# Tuning a nanobody against bacterial ribosomal protein bS20

The target was bS20, a protein of the small subunit of the bacterial ribosome. The binding site lay on a mostly helical surface, where hydrophobic side chains sat among asparagines and charged residues.

Target sequence: MPNHKSCEKRLRQEKKRSARNNYVKSTINTLSKKIRSGISLEEKQQLLNKIYSDLDKAAKRNIIHKRTASRRKARIANYVNNLSKEDQS

Starting nanobody: EVQLVESGGGVVQPGGSLRLSCAASGFTLRKNSMSWVRQAPGKGPEWVSSILSGSGFTMYADSVKGRFTISRDNSKNTLYLQMNSLRPEDTALYYCAKDRGNGGDFDRSSQGTLVTVSS

All structures and binding outcomes here were computed, and none was measured. Residues are numbered sequentially along each chain, not by an antibody scheme. Each step was compared with the parent sequence, meaning the best design up to that point.

At the start, the binder's second complementarity-determining region (CDR2) held target N81 through L52, S53 and S55, while its F57 and M59 lay along the helix bearing target L48. Binder framework residue W47 rested on target Y52, S53 and D56, and salt bridges joined binder R30, E46 and D62 to target D87, K60 and K57, respectively.

## The binding loops and the target helices

The first step combined S to G at position 55 and F to L at position 57, both in CDR2, with G to Y at framework position 103. In sum, the predicted change was neutral.

The binder adopted a different pose. Its position 55 lost the hydrogen bond to target N81, and position 57 moved from target Q45 and L48 to K34, I39 and L47. Where G103 had grazed target S70 and A74, the tyrosine lay against V24, D54 and K57 and hydrogen-bonded to D54. One set of contacts apparently replaced another without net gain, and the parent sequence stayed.

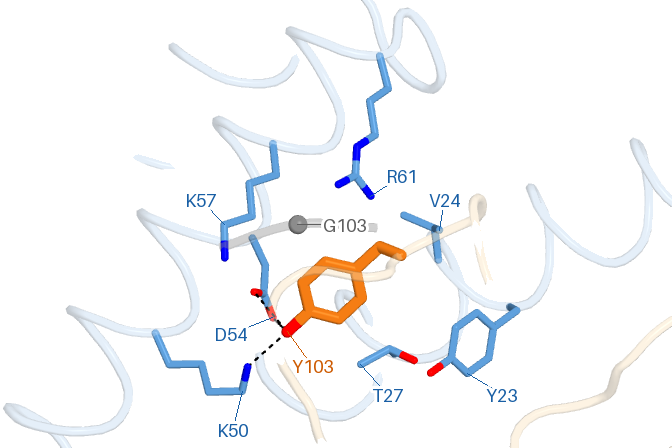
G to Y at position 103 near target V24, D54 and K57, with the old binder laid onto the new pose, the old side chain gray, the new one orange and target residues blue. Only one of the repeated predictions is pictured each time, with dashes for its possible hydrogen bonds; a bond that most other predictions lack is treated as absent in the text.

When S to I at position 33 was introduced into CDR1, predicted binding improved. The serine had made no lasting contact, whereas isoleucine reached target A77, N78 and N81, plausibly burying more of that helix under its branched hydrocarbon. The pose shifted: binder L52 gained target L48, while binder F57 lost L48, W47 lost D56, and S55 lost its hydrogen bond to N81. The edit was carried forward.

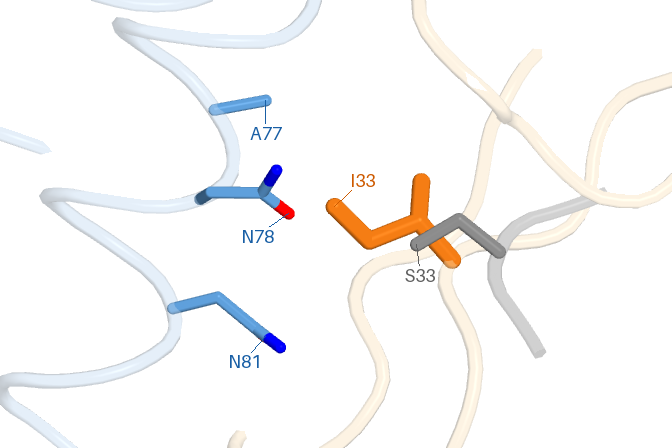
S to I at position 33, with target A77, N78 and N81.

## CDR2, from target Q45 to E86

On its own, S to G at position 55 was neutral for modelled binding. The serine now only brushed target Q45 and S84, and glycine still brushed S84, so the hydroxyl probably had little to contribute. The parent sequence kept serine.

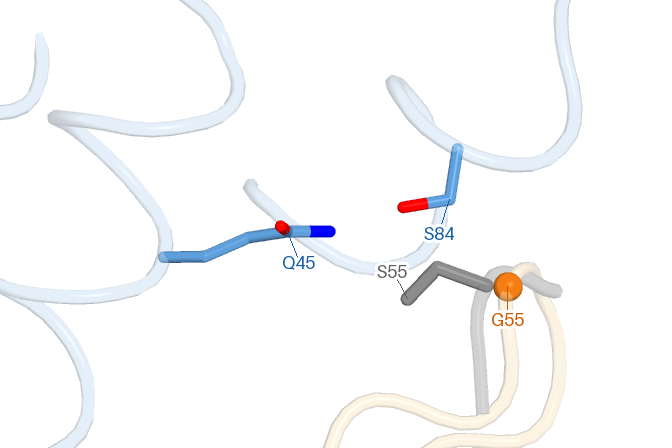
S to G at position 55, with target Q45 and S84.

Once L to Y at position 52 was made, the predicted interaction was undermined. Leucine had rested against target L48, but the variant could not be placed reliably. A longer, rigid ring with a polar tip may fit that hydrophobic contact poorly. Leucine stayed.

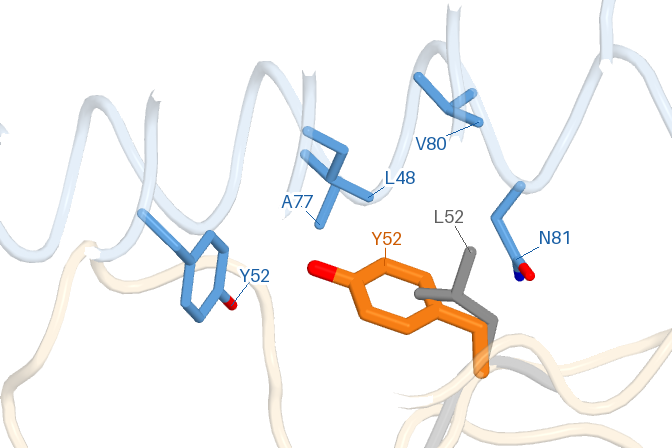
L to Y at position 52, laid onto the earlier pose, with target L48, Y52, A77, V80 and N81.

For S to E at position 53, the computed verdict was a severely impaired binder. Serine had hydrogen-bonded to target N81 through both backbone and side chain, and no dependable pose emerged with glutamate. A long, charged side chain probably could not reproduce that close geometry, and the edit was dropped.

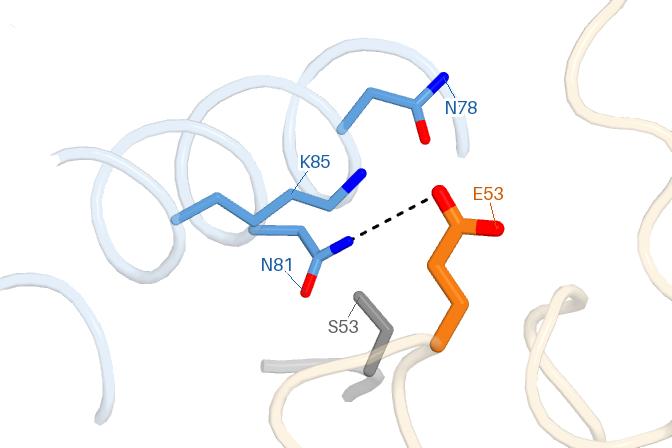
S to E at position 53, with target N78, N81 and K85.

Computationally, the binder carrying S to W at position 50 bound far less favorably than the parent sequence. Serine had only skimmed target Y52, yet tryptophan left the pose uncertain and was rejected. A lightly contacting residue may still occupy a space too tight for a large ring.

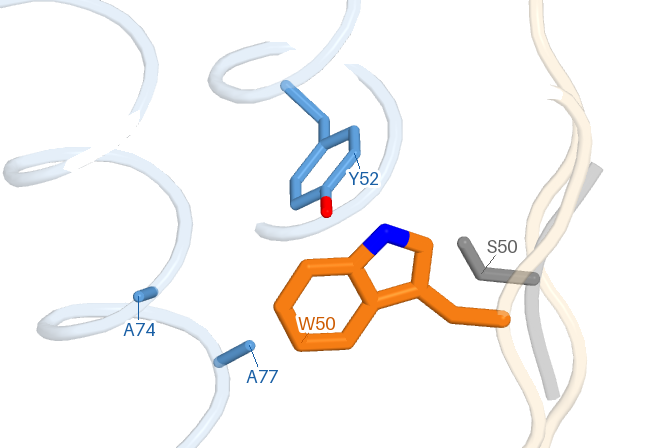
S to W at position 50, with target Y52, A74 and A77.

T to S at position 58 amounted to a neutral change in the predictions. Either residue made only glancing contact with target N49, suggesting that threonine's extra methyl group mattered little. The parent sequence was unchanged.

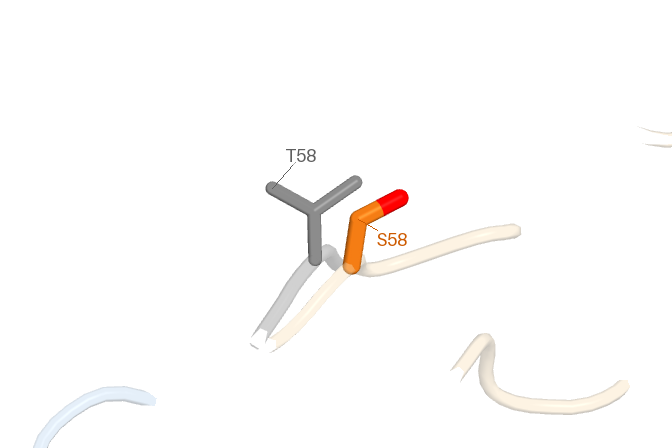
T to S at position 58, with no target residue close enough to be drawn.

With G to N at position 54 introduced, modelled binding improved. Glycine had offered no stable contact. Asparagine settled against target N81, S84, K85 and E86, hydrogen-bonding to the backbones of N81 and S84, while its own backbone bonded to N81. Where a helix gives way to a loop, as here, backbone groups often lack partners, which an amide can supply. The edit joined the parent sequence.

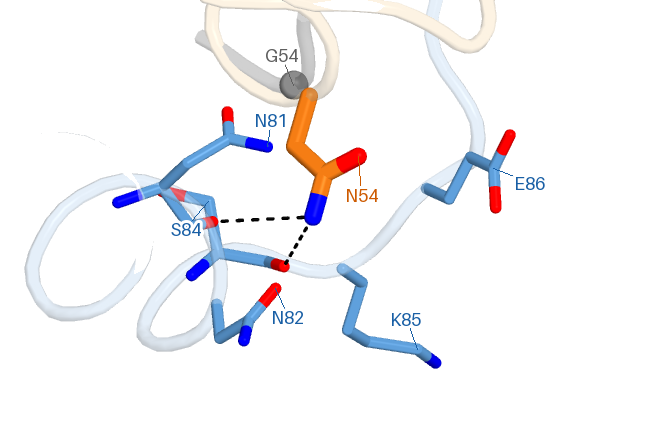
G to N at position 54, with target N81, S84, K85 and E86.

N to Q at position 54 was unfavorable for predicted binding. Glutamine lost asparagine's hydrogen bonds and merely grazed target N81 and S84, perhaps because its extra methylene carried the amide out of register. Binder S55 also lost a hydrogen bond to target Q45, and binder D62 its packing against target K57. The edit was discarded.

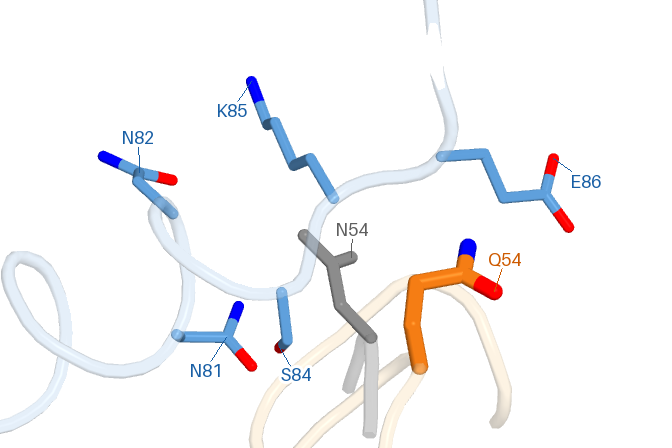
N to Q at position 54, with target N81, S84, K85 and E86.

After N to Y at position 54, the computed interaction was weaker. Tyrosine leaned on target K85 without asparagine's hydrogen bonds, and binder D62 again lost its packing against target K57. Aromatic bulk seemed a poor substitute for a well-placed amide, so asparagine remained.

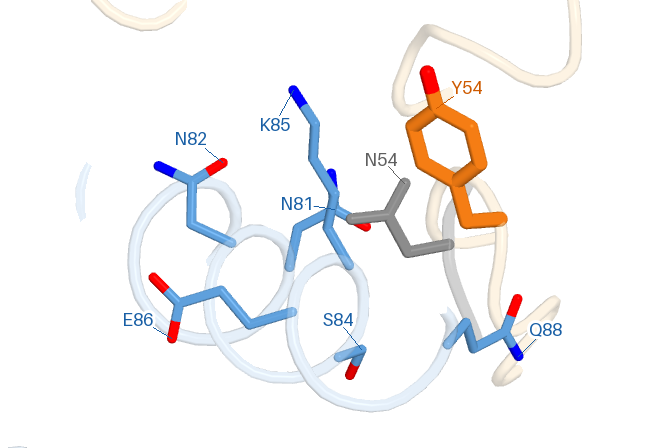
N to Y at position 54, with target N81, S84, K85, E86 and Q88.

## The framework beyond CDR3

The verdict on F to N at position 106 was a predicted improvement, and the edit was kept. Neither residue touched the target consistently, and binder D62 lost packing against target K57, so the contacts did not explain the gain.

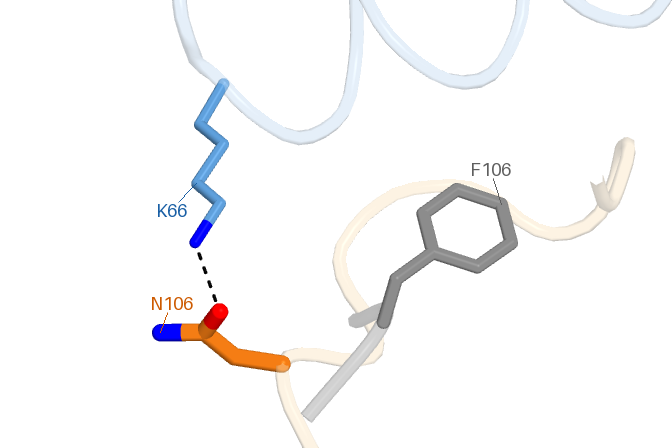
F to N at position 106, with target K66 and the old binder laid onto the new pose.

## The helical face around target Y52 and A77

In the calculations, the binder carrying S to Q at CDR2 position 50 bound much less favorably than the parent sequence. Glutamine turned serine's faint touch on target Y52 into packing and a hydrogen bond, and binder F57 gained target N49. However, binder L52 lost target L48, and the backbone of binder Y60 lost its hydrogen bond to target N49. As with tryptophan, added bulk may have disturbed the surrounding fit. Serine was retained.

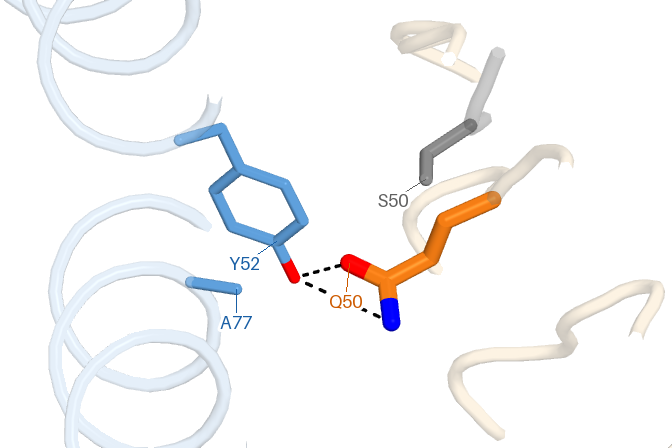
S to Q at position 50, with target Y52 and A77.

I to D at position 33 was a large predicted setback. Isoleucine had covered target A77, N78 and N81, whereas the aspartate variant found no convincing pose. Burying a negative charge against these uncharged residues would probably be costly, and the edit was dropped.

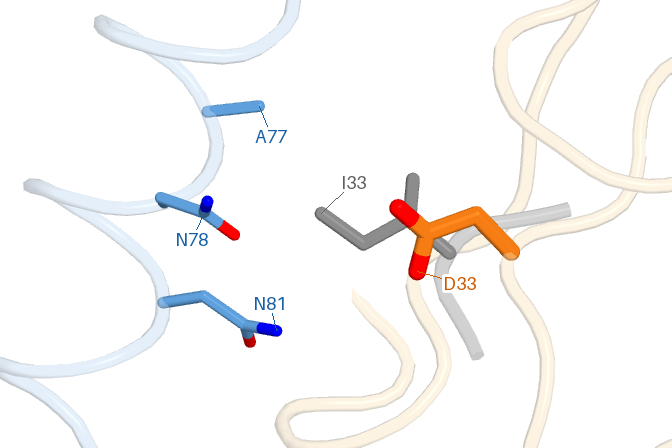
I to D at position 33, with target A77, N78 and N81.

When F to P at position 57 was introduced, expected binding weakened sharply. Phenylalanine had lain against target Q45 and Q46, and with proline the placement became unreliable. Leucine had been tolerated here, albeit with other edits and in another pose, so proline's constrained backbone may have mattered more than the missing aromatic ring. Phenylalanine stayed.

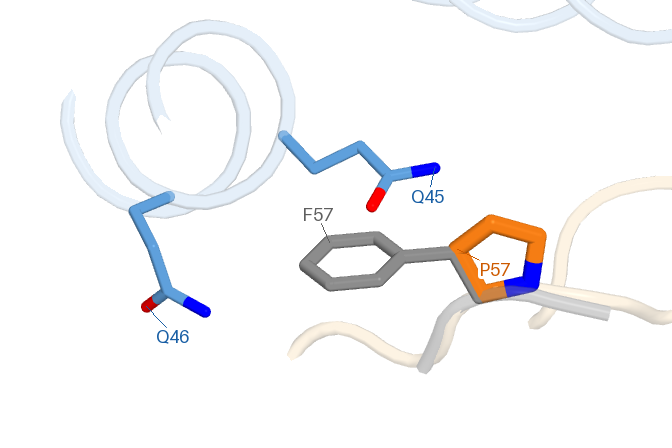
F to P at position 57, laid onto the earlier pose, with target Q45 and Q46.

M to Y at CDR2 position 59 was highly unfavorable for modelled binding. Methionine had nestled among target L48, N49 and Y52, while tyrosine yielded no trustworthy pose. A flexible chain could probably follow that surface where a rigid ring could not. The parent sequence kept methionine.

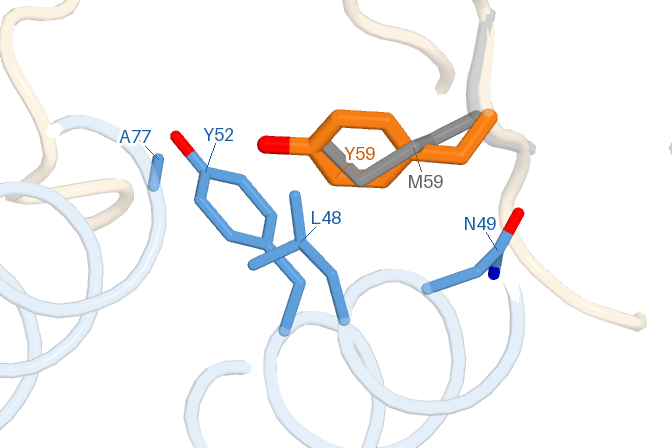
M to Y at position 59, laid onto the earlier pose, with target L48, N49, Y52 and A77.

Once I to S at position 33, D to L at position 99 and R to S at position 100 were made together, the predicted interaction was strengthened. In CDR3, D99 had only brushed target A74, whereas leucine packed against target Y52 and A77. The restored S33 gave up isoleucine's packing and just grazed target N81. Framework position 100 traded a light touch on target S70 for equally light ones on A74 and N78, and binder N54 lost its packing against target K85.

Leucine may have taken over the hydrophobic coverage of target A77, and removing arginine may have eased repulsion from a basic helix. No variant isolated these effects, so the credit belonged to the combination, which was kept.

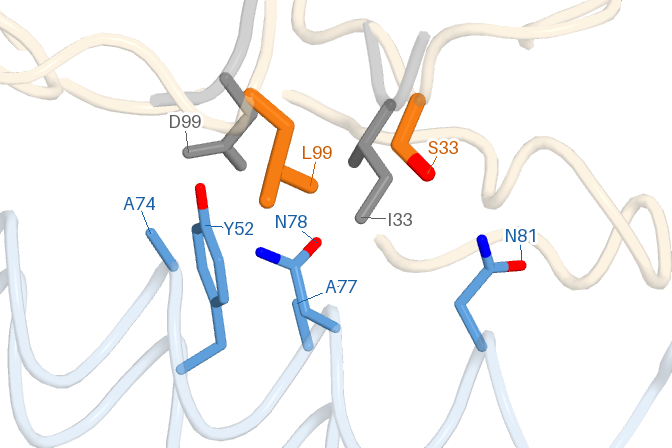
I to S at position 33 and D to L at position 99, with target Y52, A74, A77, N78 and N81.

## The whole interface

That step produced the best design of the series, predicted to bind far better than the start. It carried G to N at position 54, D to L at position 99, R to S at position 100 and F to N at position 106, and its interface was modelled with confidence.

Final sequence: EVQLVESGGGVVQPGGSLRLSCAASGFTLRKNSMSWVRQAPGKGPEWVSSILSNSGFTMYADSVKGRFTISRDNSKNTLYLQMNSLRPEDTALYYCAKLSGNGGDNDRSSQGTLVTVSS

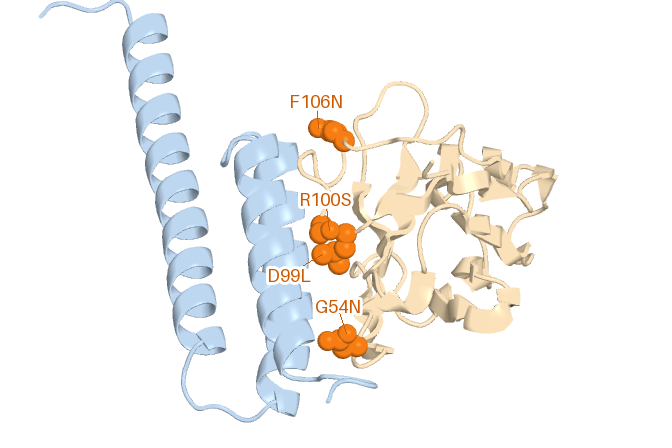
The final complex, with the target pale blue, the binder pale orange and side chains that differ from the start as orange spheres.

The predictions favored hydrophobic coverage of target L48, Y52 and A77, supplied by binder W47, L52, M59 and L99, with F57 against target Q45. Isoleucine at binder position 33 helped alongside D99, but serine sufficed alongside L99 and S100. Around target N81 and S84, short hydrogen-bonding side chains were preferred: serine at binder position 53 and asparagine at 54. The final model also paired binder E46, D62 and D105 with target K60, K57 and K73, and the binder's Y60 backbone with target N49, although no edit tested those positions.

The predictions argued against bulk at binder position 50, tyrosine at 52, 54 or 59, a longer amide at 54, acidic residues at 33 or 53, and proline at 57. Overall, they favored aliphatic side chains fitted to the helical face and compact polar ones where the target's helix ended.